# Shaping a nanobody interface against a FaeA/PapI regulator

The target is a FaeA/PapI family transcriptional regulator from Escherichia, or possibly one domain of it.

Target sequence: MWKEENTGADICERILLWMVHQRFQYGKIFLRIQNIASAMNMTAREVREYLDILLLSGAVGCTPFSPGASELWFITESVSDFICSGRADECDL

Starting nanobody (VHH): QVQLQESGGGLVQPGGSLRLSCTASESLNSIVRMGWYRQISGKERELVARILLLANIIDYSDSVKGRFTITRDNTKNTVYLQMNSLKRGDTAVYYCNARTLRGGILTDIWGQGTQVTVSS

Modelled complex:
């Protein structure tokens, strides 16, 4: 048995892989922050901190600010290209 | 299936340095994350350092922050752990780990382990 650590990078991985799953299994390119928060069992405020880390890394993008509009998040082309270059069957989902 | 080849362990004095290497049998582009875990005798395996290759995000356990550095070389399909300022408490078997994604399935692959001994 080995120790599990729930680090910031571990949370970022969980978010990113969930977003990848939504994109390639269900065709959901744009994801509302509330849905991401619910999937992670976190508040929108909490999940936003990790989404900002992913944004700075270039793994995800966010739609431009628009008053009254929901924040929409998406995996970037660099991530989708990574998934596709490693496993072609992931892209055909 | 991805296979991992570890190297670089050995005996070193306190304050010394070692560099561990872990080479994957496939391109790092097919690997979600790689990292190093260690098992101190009589204890459970614990995280040392890992890199989420998919996003280039790195984490370290608190016990090694500032002393250890994980890096990657995609051209050699290799991840390195530079271990500086080694302490007797760093004595352990160090295992390379890789997490792959295939057909929507995540799989953890483990190396055989390499002994690091810090002793005067």
């Amino acid at each position: 048995m080995w120790k599990e650590e729930n680090t910031g990078a571990d949370i970022c991985e969980r978010i990113l892989l969930w977003m990848v799953h939504q994109r390639f299994q269900y065709g959901k390119i744009f994801l509302r922050i509330q849905n991401i928060a619910s999937a992670m069992n976190m508040t929108a405020r909490e999940v936003r901190e990790y989404l900002d880390i992913l944004l700075l890394s270039g793994a995800v993008g966010c739609t431009p600010f628009s008053p009254g509009a929901s924040e929409l998040w998406f995996i970037t082309e660099s991530v989708s290209d990574f998934i596709c270059s490693g496993r072609a069957d992931e892209c055909d989902l | 299936q991805v296979q991992l080849q570890e190297s670089g362990g050995g005996l070193v004095q306190p304050g010394g340095s070692l560099r561990l290497s872990c080479t994957a049998s496939e391109s790092l582009n097919s690997i979600v994350r790689m990292g190093w875990y260690r098992q101190i005798s009589g204890k459970e395996r614990e995280l040392v350092a890992r890199i989420l290759l998919l996003a280039n995000i790195i984490d370290y356990s608190d016990s090694v922050k500032g002393r250890f550095t994980i890096t990657r070389d995609n051209t050699k399909n290799t991840v390195y752990l530079q271990m500086n300022s080694l302490k007797r408490g760093d004595t352990a078997v160090y295992y390379c780990n890789a997490r792959t994604l295939r057909g929507g399935i995540l799989t953890d692959i483990w190396g055989q382990g390499t002994q690091v001994t810090v002793s005067s």

The site combined a helical surface, including target E13, L16, L17, F82 and I83, with the acidic N-terminal stretch and a C-terminal segment carrying R87, D89 and E90. Numbering runs sequentially along each chain and follows no antibody scheme. All structures and outcomes here were computed, and no affinity was measured.

Each design was made from the best one so far, called the template, and compared with it. Changes always refer to the nanobody, and target residues are identified as such.

## CDR2 and the helical surface

The A55M variant was predicted to engage the target less strongly than the template did. A55, in CDR2, had only grazed target L16, L54, S57 and A59, whereas methionine packed against target C12, E13, L16 and L54. More contact did not mean a better fit, perhaps because the long side chain crowded a spot suited to a small one.

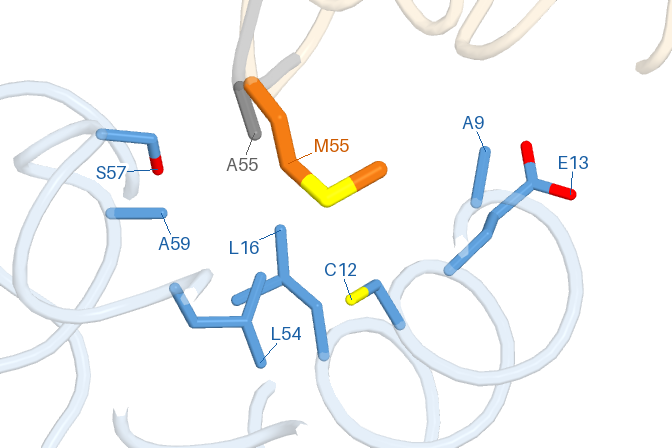
A55M beside target C12, E13, L16 and L54, with the old side chain gray, the new one orange and target residues blue. These views use one predicted model apiece and draw its polar contacts as dashes; the text goes by what most predictions agree on, which may be fewer bonds.

With R50V/D59E, the modelled hold on the target was about the same, and the template stayed. Valine at CDR2 position 50 gave up a hydrogen bond to target T7 and a salt bridge to target D10. E59 traded its own hydrogen bond to target T7 for bonds to the backbone of target G8 and A9, which may have offset the loss.

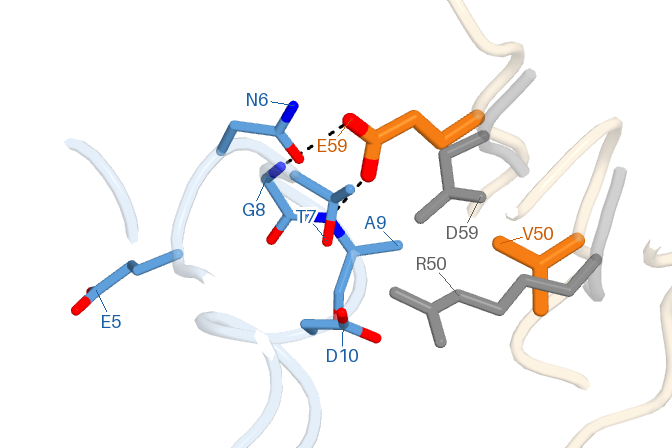
R50V and D59E near target T7, G8, A9 and D10.

N29S/L52I/L54M left the computed complex about as stable as before and was not kept. In CDR1, S29 exchanged packing on target F82 for a hydrogen bond to target S85. I52 added contact with target A9, while M54 kept target L16 and F82 and reached L17 in place of V79 and I83. The flexible methionine seemed to redistribute the hydrophobic contact.

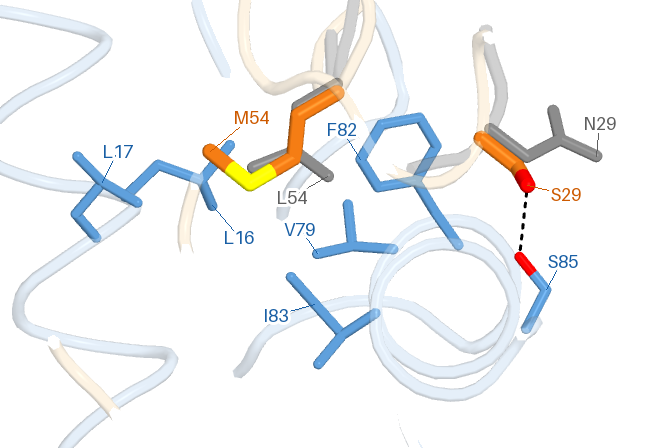
L54M and N29S with target L16, L17, F82 and S85.

The L52F/L54F/G104A variant bound less strongly than the template in the prediction. F52 reached target A9 as well as E13, but F54 lost target I83. In CDR3, A104 no longer made the glycine's backbone hydrogen bond to target E90. The rigid rings may have fitted poorly, though the three changes could not be judged separately.

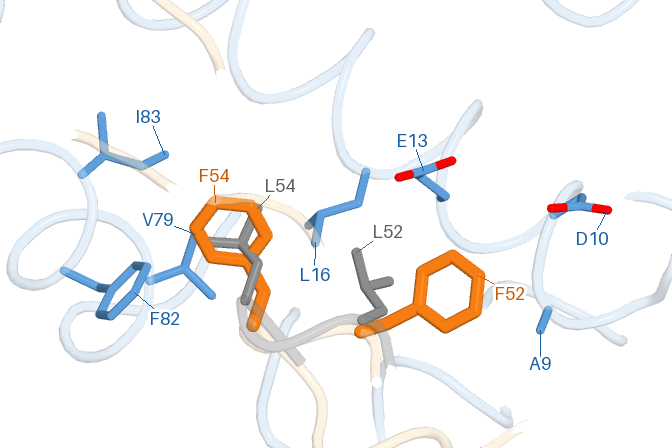
L52F and L54F among target A9, E13, L16, V79, F82 and I83.

With L52I alone, the predicted hold was essentially unchanged, so the template kept leucine. Isoleucine lay against target E13 just as its isomer had, and the backbone of binder A55 gained a hydrogen bond to target S57. Either aliphatic shape appeared to suit this spot.

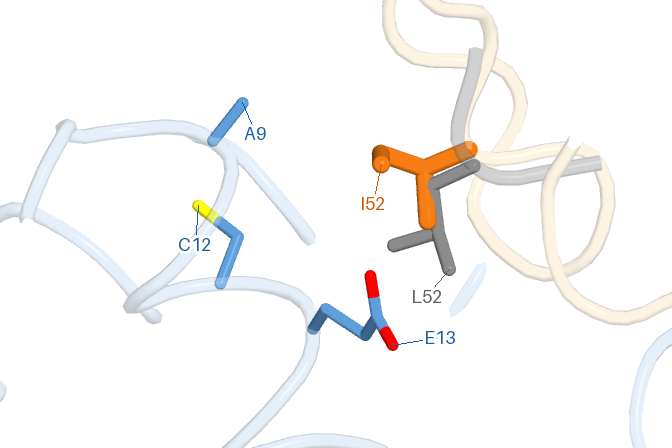
L52I next to target A9, C12 and E13.

## Position 101 in CDR3 and changes elsewhere

R50Q/L52T/L101F weakened the modelled complex. L101 had only brushed target R87 and E90, and phenylalanine found a hydrophobic partner in target L17. However, Q50 lost target T7 and replaced the salt bridge to target D10 with a hydrogen bond, while the smaller T52 hardly reached target E13. These CDR2 losses may have outweighed anything the ring offered.

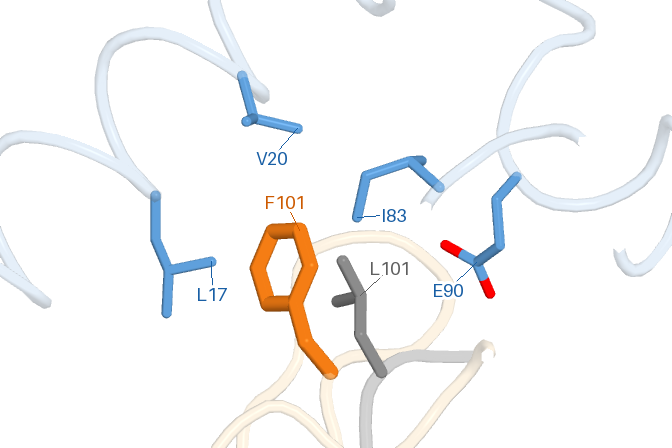
L101F with target L17, V20, I83 and E90.

The E26W/R50N/L101R variant was also computed to engage the target less strongly than the template. W26 brought a CDR1 position with no steady contact onto target R87, and R101 formed a salt bridge with target E90. The short N50 lost the bonds to target T7 and D10. Since valine had been tolerated there alongside D59E, that loss could not simply be assigned the blame.

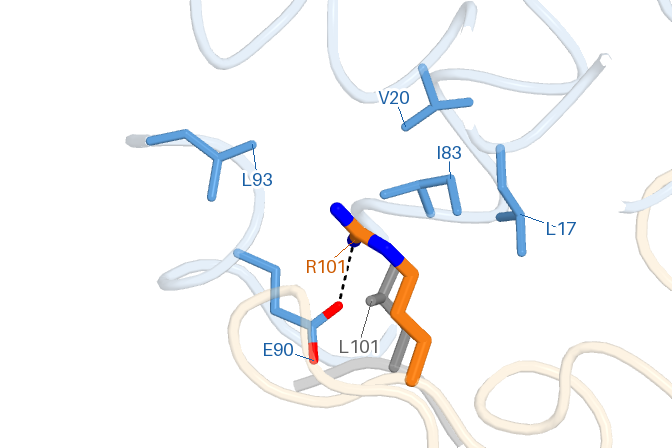
L101R with target L17, V20, I83 and E90.

With L101Y, the predicted hold tightened, and this design became the template. Tyrosine packed against target V20, which leucine had not done. The large ring probably covered hydrophobic surface that had been left open. Binder G104 lost its backbone hydrogen bond to target E90, as it had in the two preceding designs, so that bond was evidently dispensable.

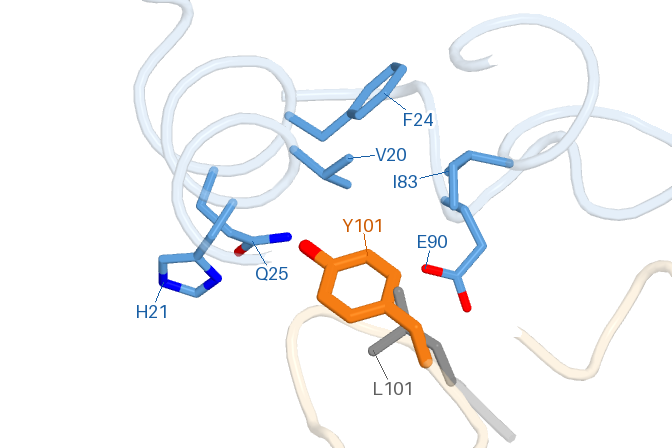
L101Y near target V20, H21, F24 and I83.

## The hydrophobic patch and its charged surroundings

Owing to L54I/G103R/L106T, the modelled complex strengthened greatly, and all three changes were carried into a new template. I54 packed on target L16, V79, F82 and I83, of which leucine had been missing V79 in the preceding template. In CDR3, R103 kept the backbone hydrogen bond to target E90, lay against that residue and formed a salt bridge with target D89. T106 largely withdrew from target L17, which binder Y101 now covered.

Binder S30 also gained a backbone hydrogen bond to target R87, and binder R33 a salt bridge to target D10. The fit seemed to improve across the interface, and no single change could be credited.

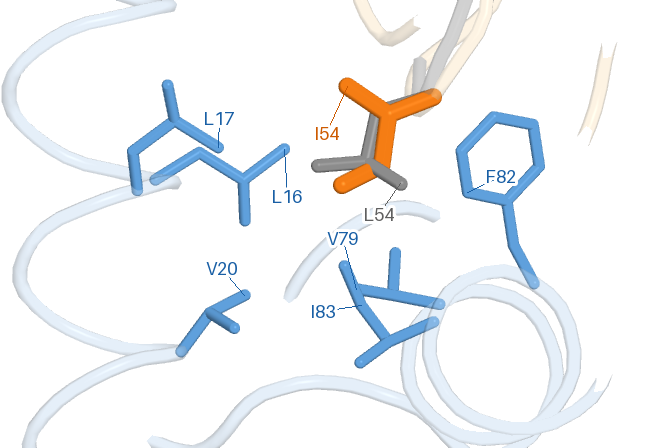
L54I among target L16, V79, F82 and I83.

The L53P/G104H variant was predicted to bind far less strongly than this template. P53 still rested on target F82, and H104 packed on target H21, which glycine had scarcely met. Binder I57 lost contact with target S57, but the contacts explained little of so large a drop. Adding a rigid proline and removing a flexible glycine could each have strained a loop.

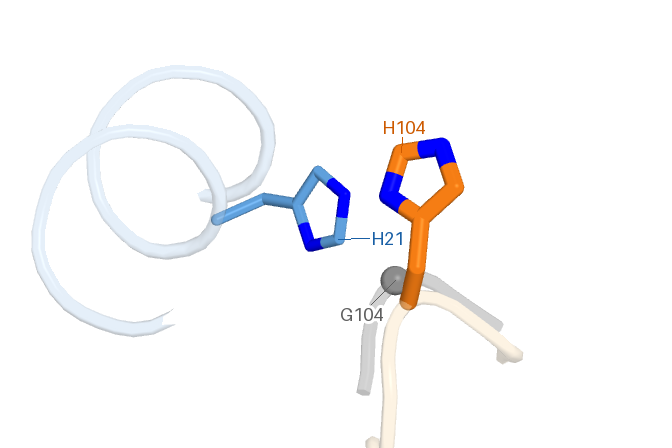
G104H beside target H21.

With V32I, the computed hold stayed about level, and the change was not kept. The slightly larger CDR1 side chain retained target L17 and also touched target E13, while binder R102 lost its salt bridge to target E90. There appeared to be room for another methyl group but no net benefit.

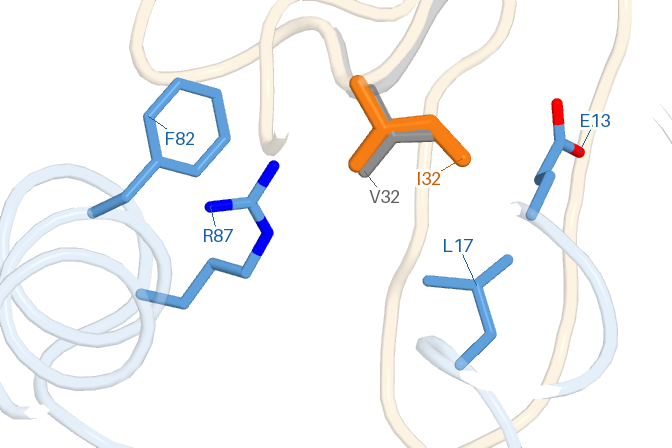
V32I with target E13, L17, F82 and R87.

I31Y/R33Y/G104S sharply weakened the predicted complex. In CDR1, R33 had formed salt bridges with target E4, D10 and E13, whereas tyrosine only packed on E13. Y31 remained as marginal as isoleucine, and S104 gained a hydrogen bond to target H21. Removing a positive charge from an acidic cluster was a plausible cause, although the glycine was lost at the same time.

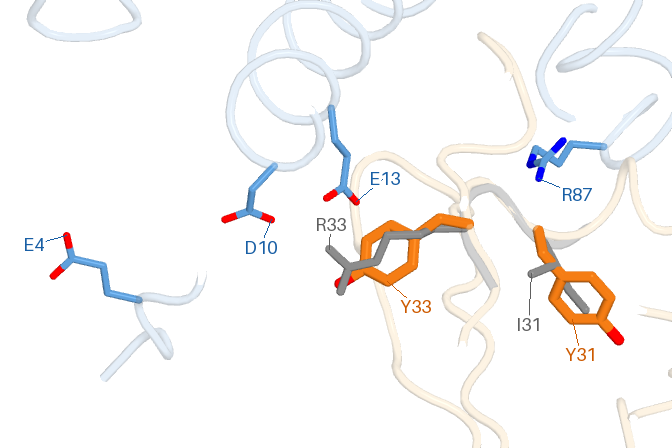
R33Y and I31Y with target E4, D10, E13 and R87.

The R99K/R102L variant engaged the target far less strongly than the template in the model. In CDR3, K99 kept the salt bridge to target E13 but not the one to E4, and L102 exchanged salt bridges with target D89 and E90 for packing on R87. Binder S30, R33 and Y101 also lost contacts. The arginines, whose broad charged ends can span neighboring carboxylates, may have helped seat the surrounding loops.

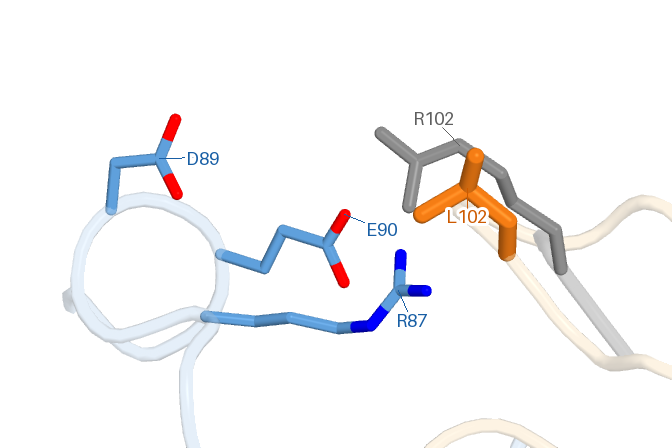
R102L near target R87, D89 and E90.

With S30N/Y101H, the predicted hold loosened. Both positions kept their backbone hydrogen bonds to target R87. H101, however, packed only on target L17, while tyrosine in this template also covered target V20 and I83. The smaller, more polar ring was probably a poorer match for that hydrophobic surface.

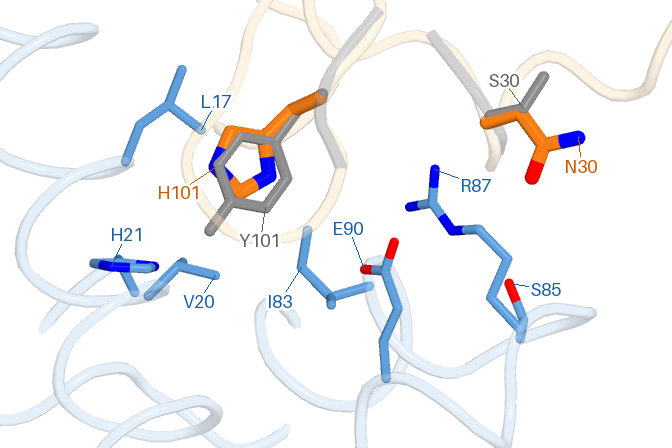
Y101H and S30N with target L17, V20, I83 and R87.

N29L/I54Y made the computed complex much weaker. L29 packed on target F82 but gave up hydrogen bonds to target S85 and R87, and Y54 lost target V79. As with phenylalanine earlier, a ring at position 54 reached less of the hydrophobic patch and accompanied a decline, though neither ring was tried alone.

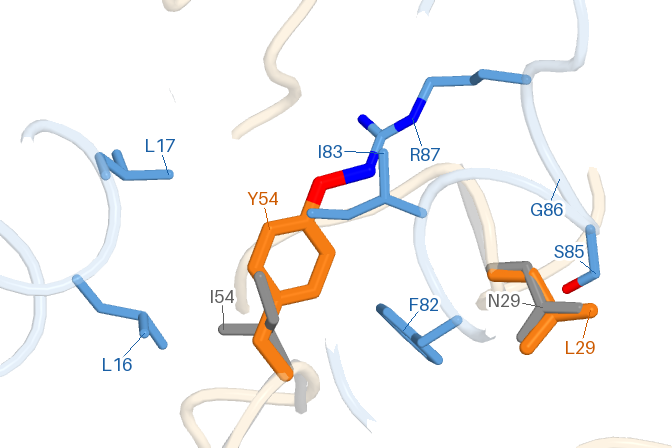
I54Y and N29L with target L16, F82, I83, S85 and R87.

## Loops facing the target's C-terminal segment

The R103H variant was predicted to bind about as strongly as the template, which kept arginine. Histidine lost the salt bridge to target D89 but preserved the packing and backbone hydrogen bond at target E90, and added a further hydrogen bond to it. Contact with E90 may therefore have mattered more here than a full positive charge.

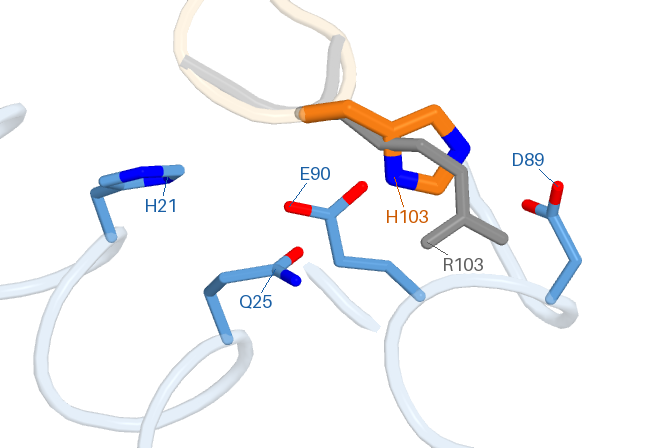
R103H near target D89 and E90.

With N29R, the modelled hold was likewise little changed, and asparagine stayed. Arginine lost the hydrogen bond to target S85 but kept the backbone bond to target R87. The S85 bond thus seemed optional, and its loss alone was unlikely to explain the decline with N29L/I54Y.

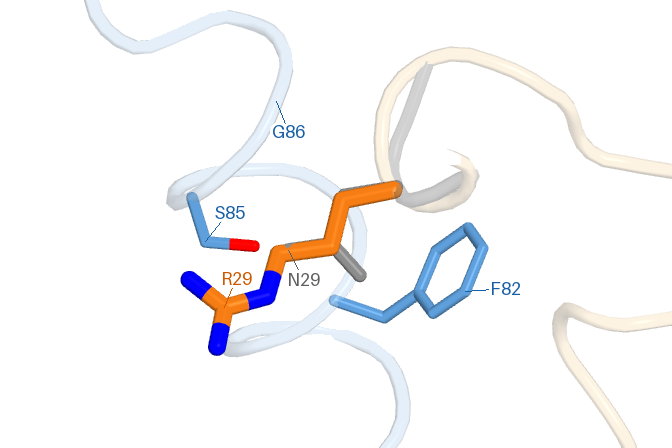
N29R beside target F82, S85 and G86.

## CDR1 and CDR2 around target E13

L52N/L53P weakened the predicted complex. N52 replaced packing on target E13 with a hydrogen bond, and P53 stayed on target F82. Further along CDR2, binder A55 and N56 gained hydrogen bonds to target S57, but binder I57 lost its packing there, and binder R50 and D59 lost their bonds to target T7. This suggested that the loop had shifted, through the polar side chain, the proline or both.

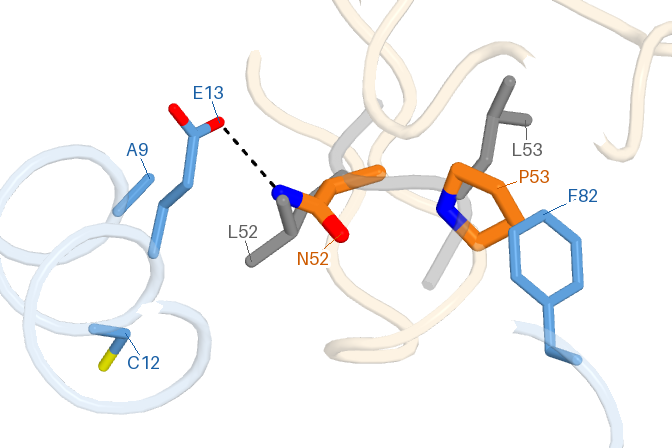
L52N and L53P with target A9, C12, E13 and F82.

The I31Q/L52I variant was computed to engage the target more strongly than the template did, and replaced it. Q31 only skimmed target F82 and R87, as isoleucine had, and I52 still packed on target E13. Binder N29 gained packing on target F82, and binder A55 a backbone hydrogen bond to target S57, but that bond had also appeared in unimproved designs. The contacts gave no clear explanation. Glutamine may suit a partly exposed position, but it was never tried alone, and L52I had been neutral only on an earlier template.

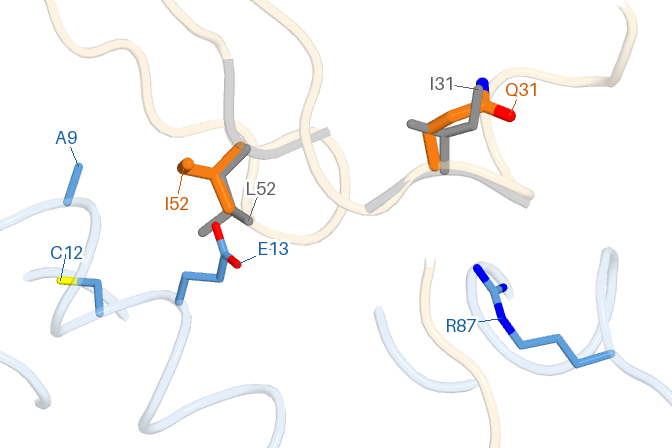
L52I and I31Q with target A9, C12, E13 and R87.

## What this target wants from a binder

The best design overall carried I31Q/L52I/L54I/L101Y/G103R/L106T. It was predicted to bind far better than the starting nanobody, and its interface was modelled with confidence.

Its sequence: QVQLQESGGGLVQPGGSLRLSCTASESLNSQVRMGWYRQISGKERELVARIILIANIIDYSDSVKGRFTITRDNTKNTVYLQMNSLKRGDTAVYYCNARTYRRGITTDIWGQGTQVTVSS

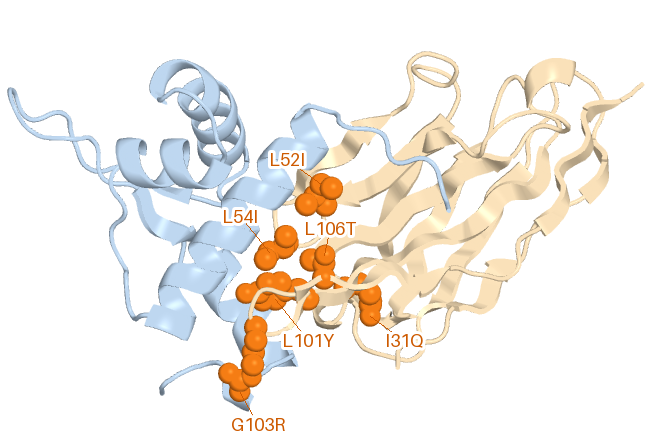
The whole final complex, with the target pale blue, the nanobody pale orange and side chains that differ from the start as orange spheres.

The predictions favored a hydrophobic center surrounded by positive charges. At the center, they preferred an aliphatic side chain at binder position 54, with isoleucine covering target L16, V79, F82 and I83, and tyrosine at 101 covering target L17, V20 and I83. L101Y was the only change shown to help on its own. Leucine or isoleucine suited position 52 against target E13, and valine or isoleucine suited 32 against target L17.

Around that center, they favored keeping binder R33 and R99 at the acidic cluster of target E4, D10 and E13, and binder R102 opposite target D89 and E90. Position 103 accepted arginine or histidine against target E90. Backbone hydrogen bonds from binder positions 29, 30 and 101 held target R87, and framework residues rested on the target's N-terminal stretch.

The predictions disfavored methionine at binder position 55. Designs also fared worse with rings at 54, aromatic or polar residues at 52, proline at 53, histidine at 101, or replacements for R33, R99, R102 or G104, although each of those changes came with others and its own cost remained uncertain. Overall, the models favored matching side chains to the local shape and charge while preserving the loops, since added contacts alone often brought no gain.